# Reading minibinder mutations against a DUF2794 protein

The target is a DUF2794 domain-containing protein from Alphaproteobacteria.

Target sequence: MTMDAIPPAPSAPSAPNPQQVAFDRREMSVIMSLYGRMVAAGEWRDYGISCLRDLAVFSVFRRTAEHPLYRIEKHPKLRNRQGLYAVVGMDGQILKRGSDLKAVLRVLERKLIRAVK

Starting binder: MRIYATKRGERFWAVPLDGELYLWVPKVARAYRLLRADGDVTLHSEGRLWSARVELIDRERDFVIFRVTNFRYLGEAQ

Here is the predicted structure of the unmutated complex.
Amino acid sequence: MTMDAIPPAPSAPSAPNPQQVAFDRREMSVIMSLYGRMVAAGEWRDYGISCLRDLAVFSVFRRTAEHPLYRIEKHPKLRNRQGLYAVVGMDGQILKRGSDLKAVLRVLERKLIRAVK
Amino acid sequence: MRIYATKRGERFWAVPLDGELYLWVPKVARAYRLLRADGDVTLHSEGRLWSARVELIDRERDFVIFRVTNFRYLGEAQ
Repeated sequence: MTMDAIPPAPSAPSAPNPQQVAFDRREMSVIMSLYGRMVAAGEWRDYGISCLRDLAVFSVFRRTAEHPLYRIEKHPKLRNRQGLYAVVGMDGQILKRGSDLKAVLRVLERKLIRAVK
Repeated sequence: MRIYATKRGERFWAVPLDGELYLWVPKVARAYRLLRADGDVTLHSEGRLWSARVELIDRERDFVIFRVTNFRYLGEAQ
């Protein structure tokens, strides 16, 4: 080891990883618009984001450290088959799938209407 | 891969896009007020810790977007 050597810093956390799927800025803004309204209504309390090889996942929790209440998934390999986006429930049940993220998320917006009313 | 920021016990998930790092924060969350008052955060990425700052870049009706900048490596989280 060289005298007074500082180990090289690792790559910055913003470095691109082309092997992983992620939500883009528009997709995140659409998701977070809904999330913010659900938090304000007291229905959702926490979330998580995972960028994996084949899909990106936005997980929604009613309480921290619980099993996710819903998952919002982006799965590019399914774009031309069952649809790019899906909402998945607690049991792994697909509640809605399609190519338009706002349209797919309407299944969750119906729950917002009931919660607010 | 999961990247998140922490500040005073709050956790904020981060999204890497086009070589930059962003936080989406609901306006109703305590997190928004914390970050507006003091933009310093700790980032967690792949077992590593970084200090960083946030800069408000967009305001929407239900949320805001911060850009995360000024990364300084702090060490391993081990």

Every structure here is predicted, and every binding outcome is inferred from those structures rather than measured.

## 1. W13M and R48I

Binder W13 lies against target Y47, G48 and I49 and hydrogen-bonds to the Y47 backbone, while binder R48 touches target P10. What happens with W13M and R48I?

Predicted binding is about the same, so the starting design remains the parent, the design from which the next mutant is made. M13 touches only target Y47, and I48 still meets target P10. Backbone hydrogen bonds from binder M1 to target C51 and binder W24 to target Y47 disappear. The contacts do not explain why these losses are tolerated.

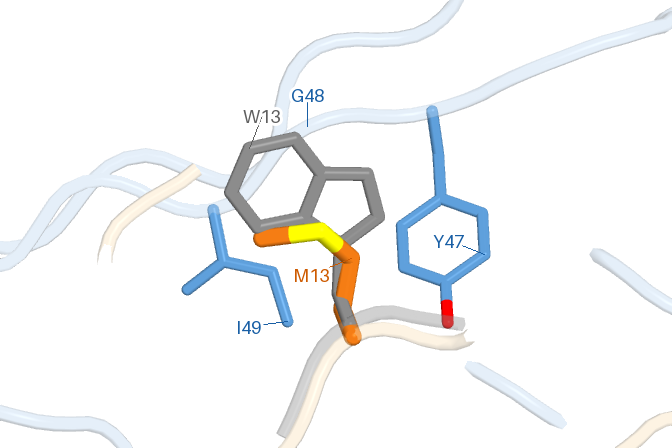
W13M beside target Y47, G48 and I49, with the old side chain gray, the new one orange and target residues blue. Only one of the repeated predictions is pictured each time, with dashes for its possible hydrogen bonds; only those that persist from model to model count as bonds in the text.

## 2. L17F and R48L

Binder L17 rests against target D24 and R25, and binder R48 against target P10. How does a mutant with L17F and R48L fare?

The pair is predicted to be harmless, but the parent stays. Both new side chains keep the old partners, suggesting that position 17 has room for a ring and position 48 needs no charge.

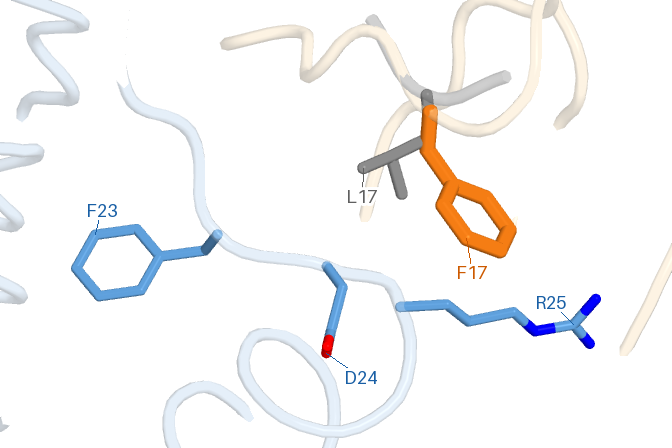
L17F with target F23, D24 and R25.

## 3. E20Q

Binder E20 only grazes target S14. Does removing its charge with E20Q matter?

Predicted affinity holds steady, and the mutation is not kept. Q20 makes the same faint contact, so the charge probably contributes little here.

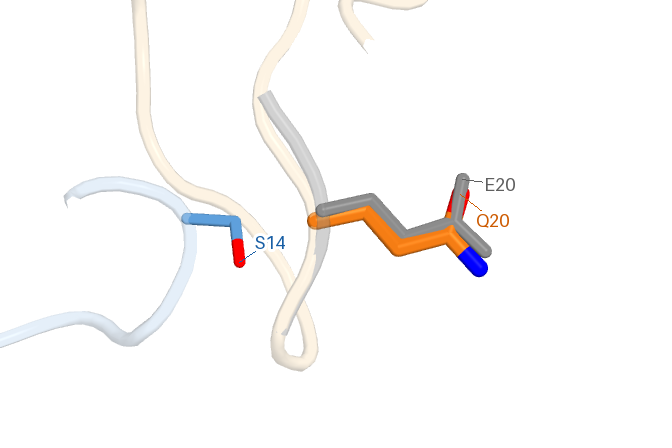
E20Q near target S14.

## 4. L17I and F71I

Binder L17 meets target D24 and R25, while F71, in a binder loop, covers target P13 and S14. What do L17I and F71I do together?

They are predicted to improve binding, and this mutant becomes the parent. I17 keeps the leucine's partners, whereas I71 only brushes those of the phenylalanine. Binder I3 now reaches target P13, and binder D62 loses its hydrogen bond to target S33. Repacking around P13 may help, but neither mutation can be credited alone.

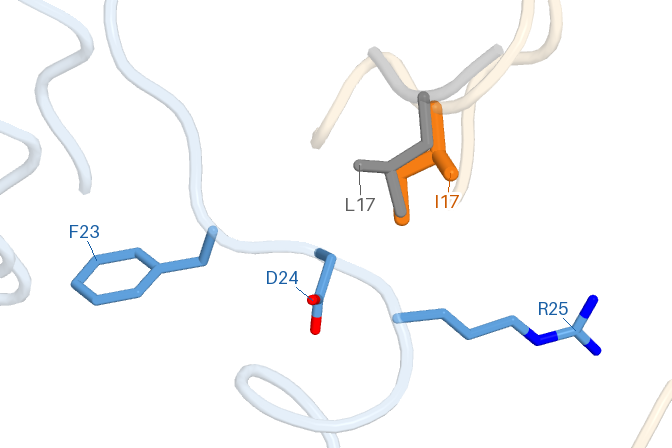
L17I with target F23, D24 and R25.

## 5. P26V

P26, in the binder's fourth strand, contacts M32 and Y35 on a target helix. What follows from P26V?

Predicted affinity rises, and the mutation is carried forward. V26 keeps target Y35 and exchanges target M32 for G36. Valine suits a strand better than proline does, so it may support the backbone while offering the helix a nonpolar surface.

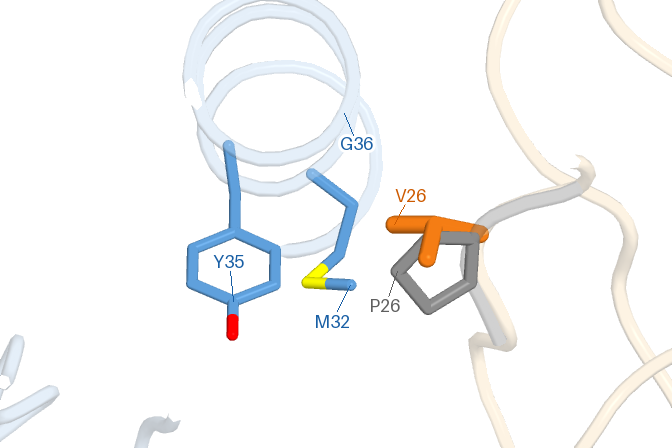
P26V with target M32, Y35 and G36.

## 6. R2Q

R2, in the binder's opening loop, leans on target S50. How does R2Q compare?

The mutant is predicted to bind about as well as the parent, which is retained. Q2 keeps the contact and hydrogen-bonds to target S50, and binder R61 no longer sits close to the similarly charged target R37. A neutral polar side chain seems sufficient beside this serine.

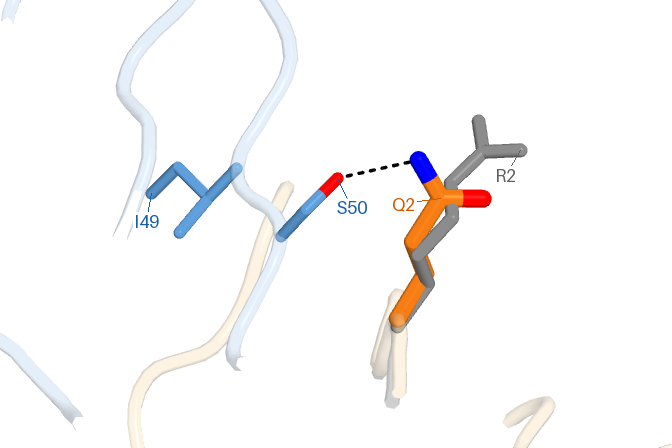
R2Q beside target I49 and S50.

## 7. W50E

W50, in the binder's sixth strand, spans target loop residues P10, S11, A12 and P13. What is the effect of W50E?

It is predicted to impair binding and is dropped. E50 merely skims target P13. Binder I3, I17 and R48 lose contact with target P13, D24 and P10, respectively, although binder M1 and P16 pick up target P16. The broad indole probably gives this proline-rich loop a platform that a smaller, charged glutamate cannot.

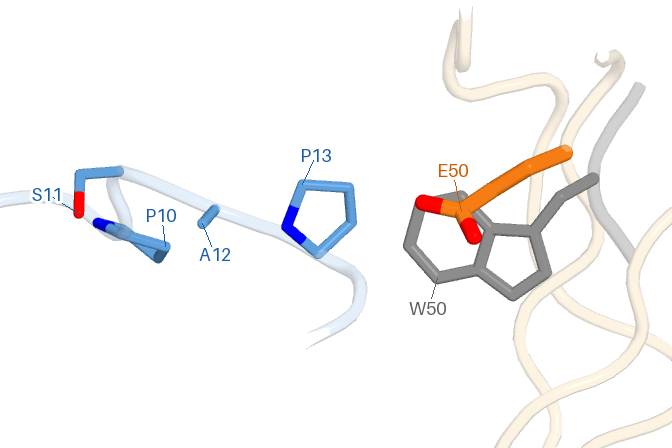
W50E with target P10, S11, A12 and P13.

## 8. I17A

Binder I17 touches target D24 and R25. What if I17A trims it to a methyl group?

The change is computed to be neutral, and the parent keeps I17. A17 hardly reaches target R25, which gains a contact with binder Y22 and loses its salt bridge to binder D58. The tyrosine may compensate, making bulk at position 17 dispensable.

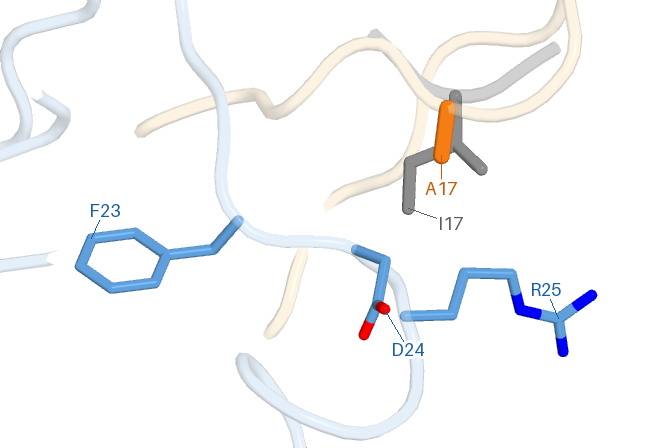
I17A with target F23, D24 and R25.

## 9. S45A

Binder S45 sits against target P13. Does removing its hydroxyl with S45A make a difference?

Predicted binding changes little, and the parent stands. A45 still meets target P13, so the hydroxyl appears unnecessary. Binder L21 also reaches that proline and binder G19 gains a backbone hydrogen bond to target S14, while binder W50 loses target P10 and S11.

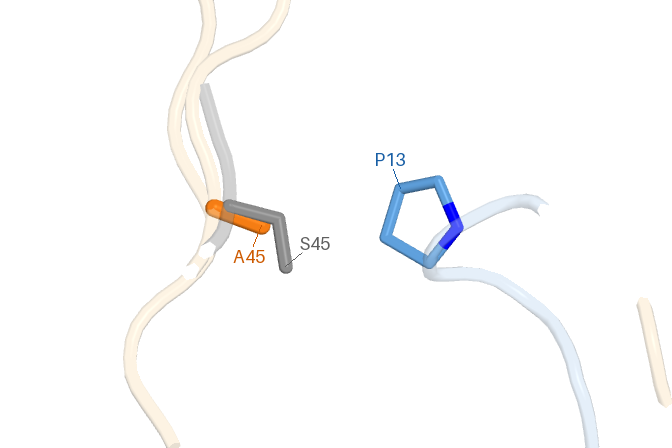
S45A beside target P13.

## 10. I3T and I17K

Binder I3 contacts target P13, and binder I17 contacts target D24 and R25. How do I3T and I17K perform together?

This mutant is predicted to bind worse and is set aside. T3 only grazes target P13, which binder L21 now touches, and K17 has no lasting partner. Binder W24 lies against target S29 but loses its hydrogen bond there. Lost nonpolar contact or a positive charge near target R25 could be responsible, though the two mutations cannot be separated.

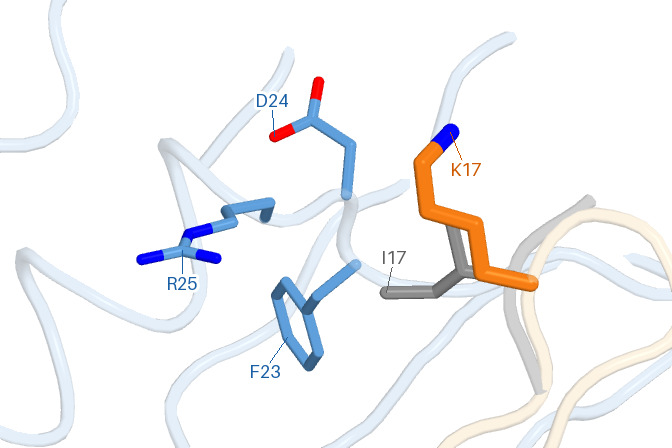
I17K with target F23, D24 and R25.

## 11. I57E

Binder I57 is just within reach of target R25. What does I57E bring?

It is predicted to be harmless without being helpful, so it is not adopted. E57 does form a salt bridge with target R25. The cost of drawing charged groups out of water may cancel their attraction.

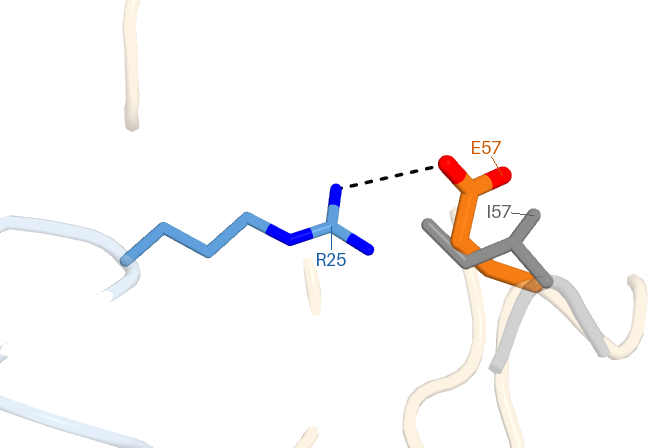
I57E near target R25.

## 12. W24Y and F63L

Binder W24 nestles against target R25, M28 and M32 and hydrogen-bonds to target S29 and, through its backbone, target Y47. Binder F63 covers target S29, M32 and S33. What comes of W24Y with F63L?

The pair is computed to be unfavorable, leaving the parent in place. Y24 keeps target M28, M32 and the backbone bond but loses R25 and S29, while L63 retains only target M32. Binder L21 gains target P13. Thinner coverage of the helix probably explains the result, with each mutation's share unknown.

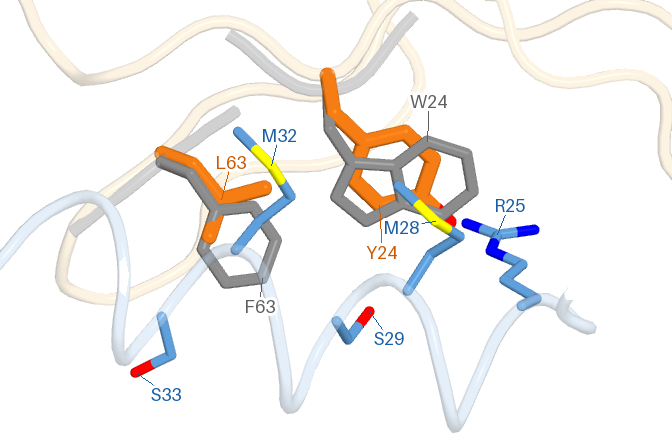
W24Y and F63L with target R25, M28, S29, M32 and S33.

## 13. F12V

F12, in the binder's second strand, has no consistent contact with the target. Does F12V change anything?

The mutant is predicted to bind better and becomes the parent. V12 only brushes target Y47, whose backbone hydrogen bond from binder W24 gives way to one from binder W13. Valine may subtly reposition the strand, but its own contacts do not explain the gain.

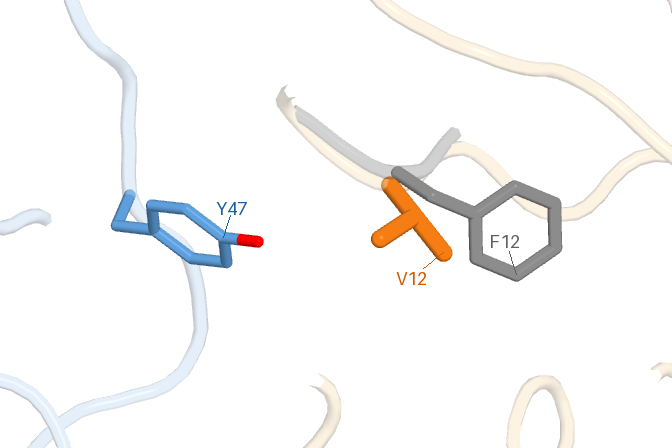
F12V near target Y47.

## 14. G19L

G19, in a binder loop, lightly touches target S14 and P16. What happens when G19L gives it a side chain?

Predicted affinity stays level, and the parent keeps glycine. L19 rests on target P16 and makes a backbone hydrogen bond to target S14. Losing glycine's backbone freedom may offset these additions.

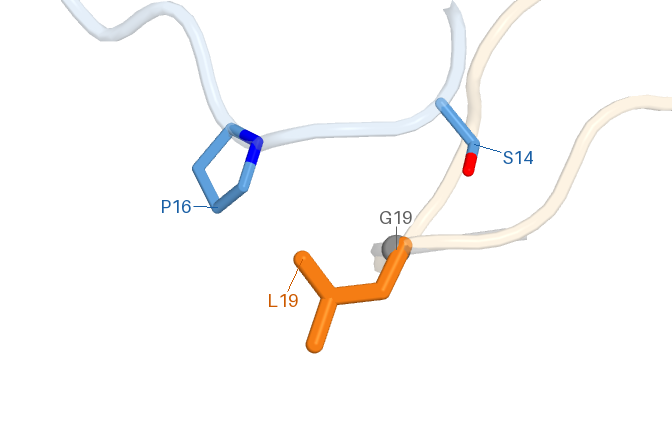
G19L with target S14 and P16.

## 15. R61E

Binder R61 lies near target R37, another positive charge. How does the reversal R61E fare?

It is computed to make little difference to binding and is not kept. The like-charge pairing disappears, but E61 finds no stable partner. Any repulsion at this binder loop was probably weak.

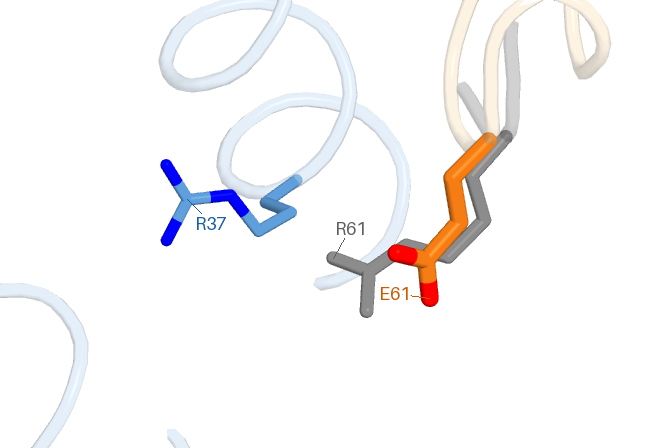
R61E with target R37.

## 16. M1V and L43Y

Binder M1 touches target Q20 and shares a backbone hydrogen bond with target C51, while binder L43 skims target P13. What results from M1V and L43Y?

Predicted affinity falls, so both are dropped. V1 loses steady contact with the target. Y43 settles on target P13 as binder I3 leaves it. Binder P16 gains target A15 and P16, and binder V28 gains target A40. A loosened N-terminus may outweigh these gains, but the tyrosine could also be at fault.

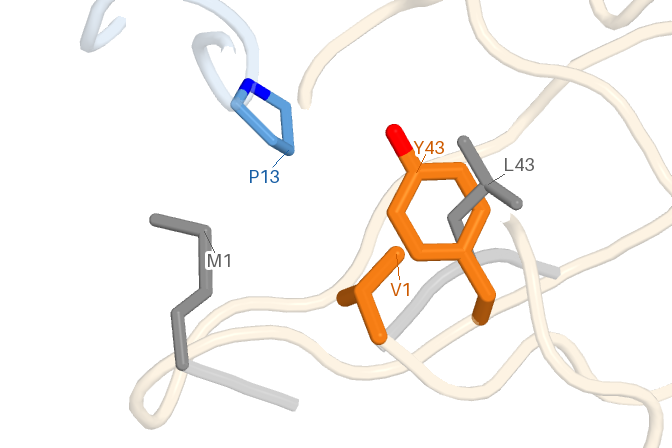
M1V and L43Y with target P13, the old binder laid onto the new pose.

## 17. W24I

Binder W24 contacts target R25, M28 and M32 and hydrogen-bonds to target S29. What does W24I do on its own?

Predicted affinity falls sharply, and the parent keeps W24. I24 reaches only the two methionines. Binder M1 also loses target Q20, and binder W13 its backbone hydrogen bond to target Y47, although binder G19 gains one to target S14. Hydrophobicity alone seems insufficient: tryptophan supplies both a wide surface and a hydrogen-bond donor.

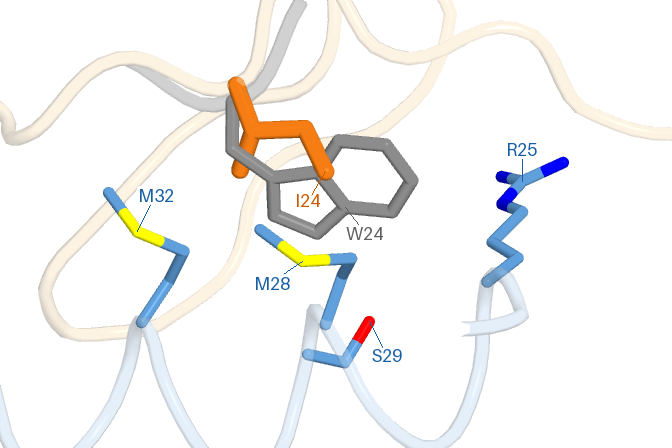
W24I with target R25, M28, S29 and M32.

## 18. V26L

Binder V26 lies against target Y35 and G36. What does lengthening it with V26L do?

The mutation is predicted to be helpful and is kept. L26 holds both contacts and adds target M32 and V39, while binder P16 gains target A22 and C51. Leucine's reach probably lets it cover successive turns of the helix more fully than proline or valine.

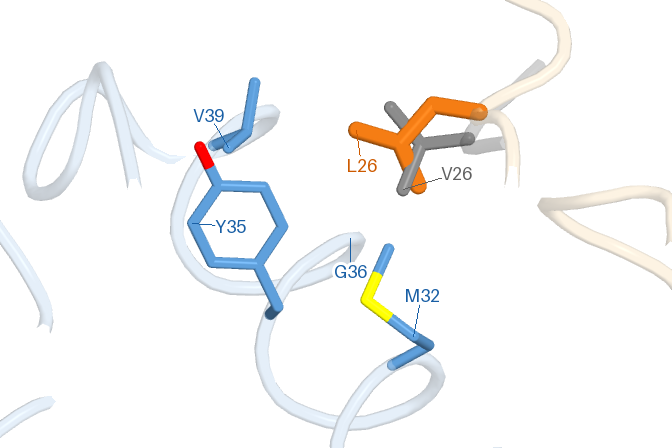
V26L with target M32, Y35, G36 and V39.

## The resulting design

The best design of the series carries F12V, L17I, P26L and F71I and is predicted to bind far better than the start, with a confidently modelled interface.

Final binder: MRIYATKRGERVWAVPIDGELYLWVLKVARAYRLLRADGDVTLHSEGRLWSARVELIDRERDFVIFRVTNIRYLGEAQ

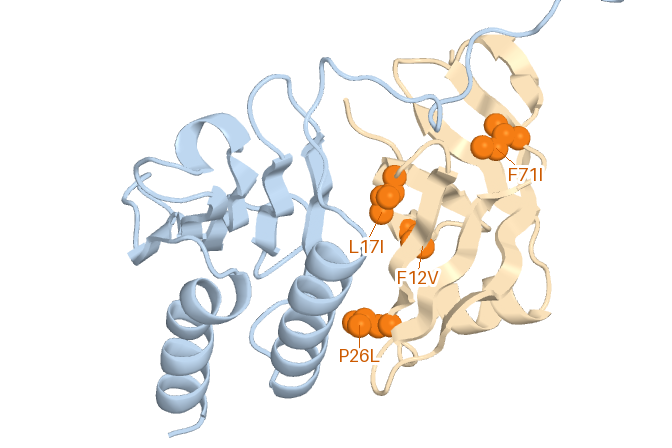
The final complex, with the target pale blue, the binder pale orange and side chains that differ from the start as orange spheres.

## What this target wants from a binder

The predictions favor broad nonpolar coverage of the target helix from R25 to V39. Binder position 24 has the strongest preference, for tryptophan, which spans the target methionines and hydrogen-bonds to target S29. At binder position 26, leucine ranks above valine, and valine above proline. Binder F63 completes this surface, although it is never tested alone.

At the target's P10–P13 loop, the predictions favor the large aromatic face of binder W50. They also support keeping binder M1 and I3 and adopting I17 with I71, though that evidence comes from paired mutations. Valine is preferred to phenylalanine at binder position 12, perhaps indirectly.

The changes to avoid are shrinking binder W24, putting glutamate at position 50, and making positions 3 and 17 polar together. An extra salt bridge or hydrogen bond at the edge of the interface brings no clear predicted gain.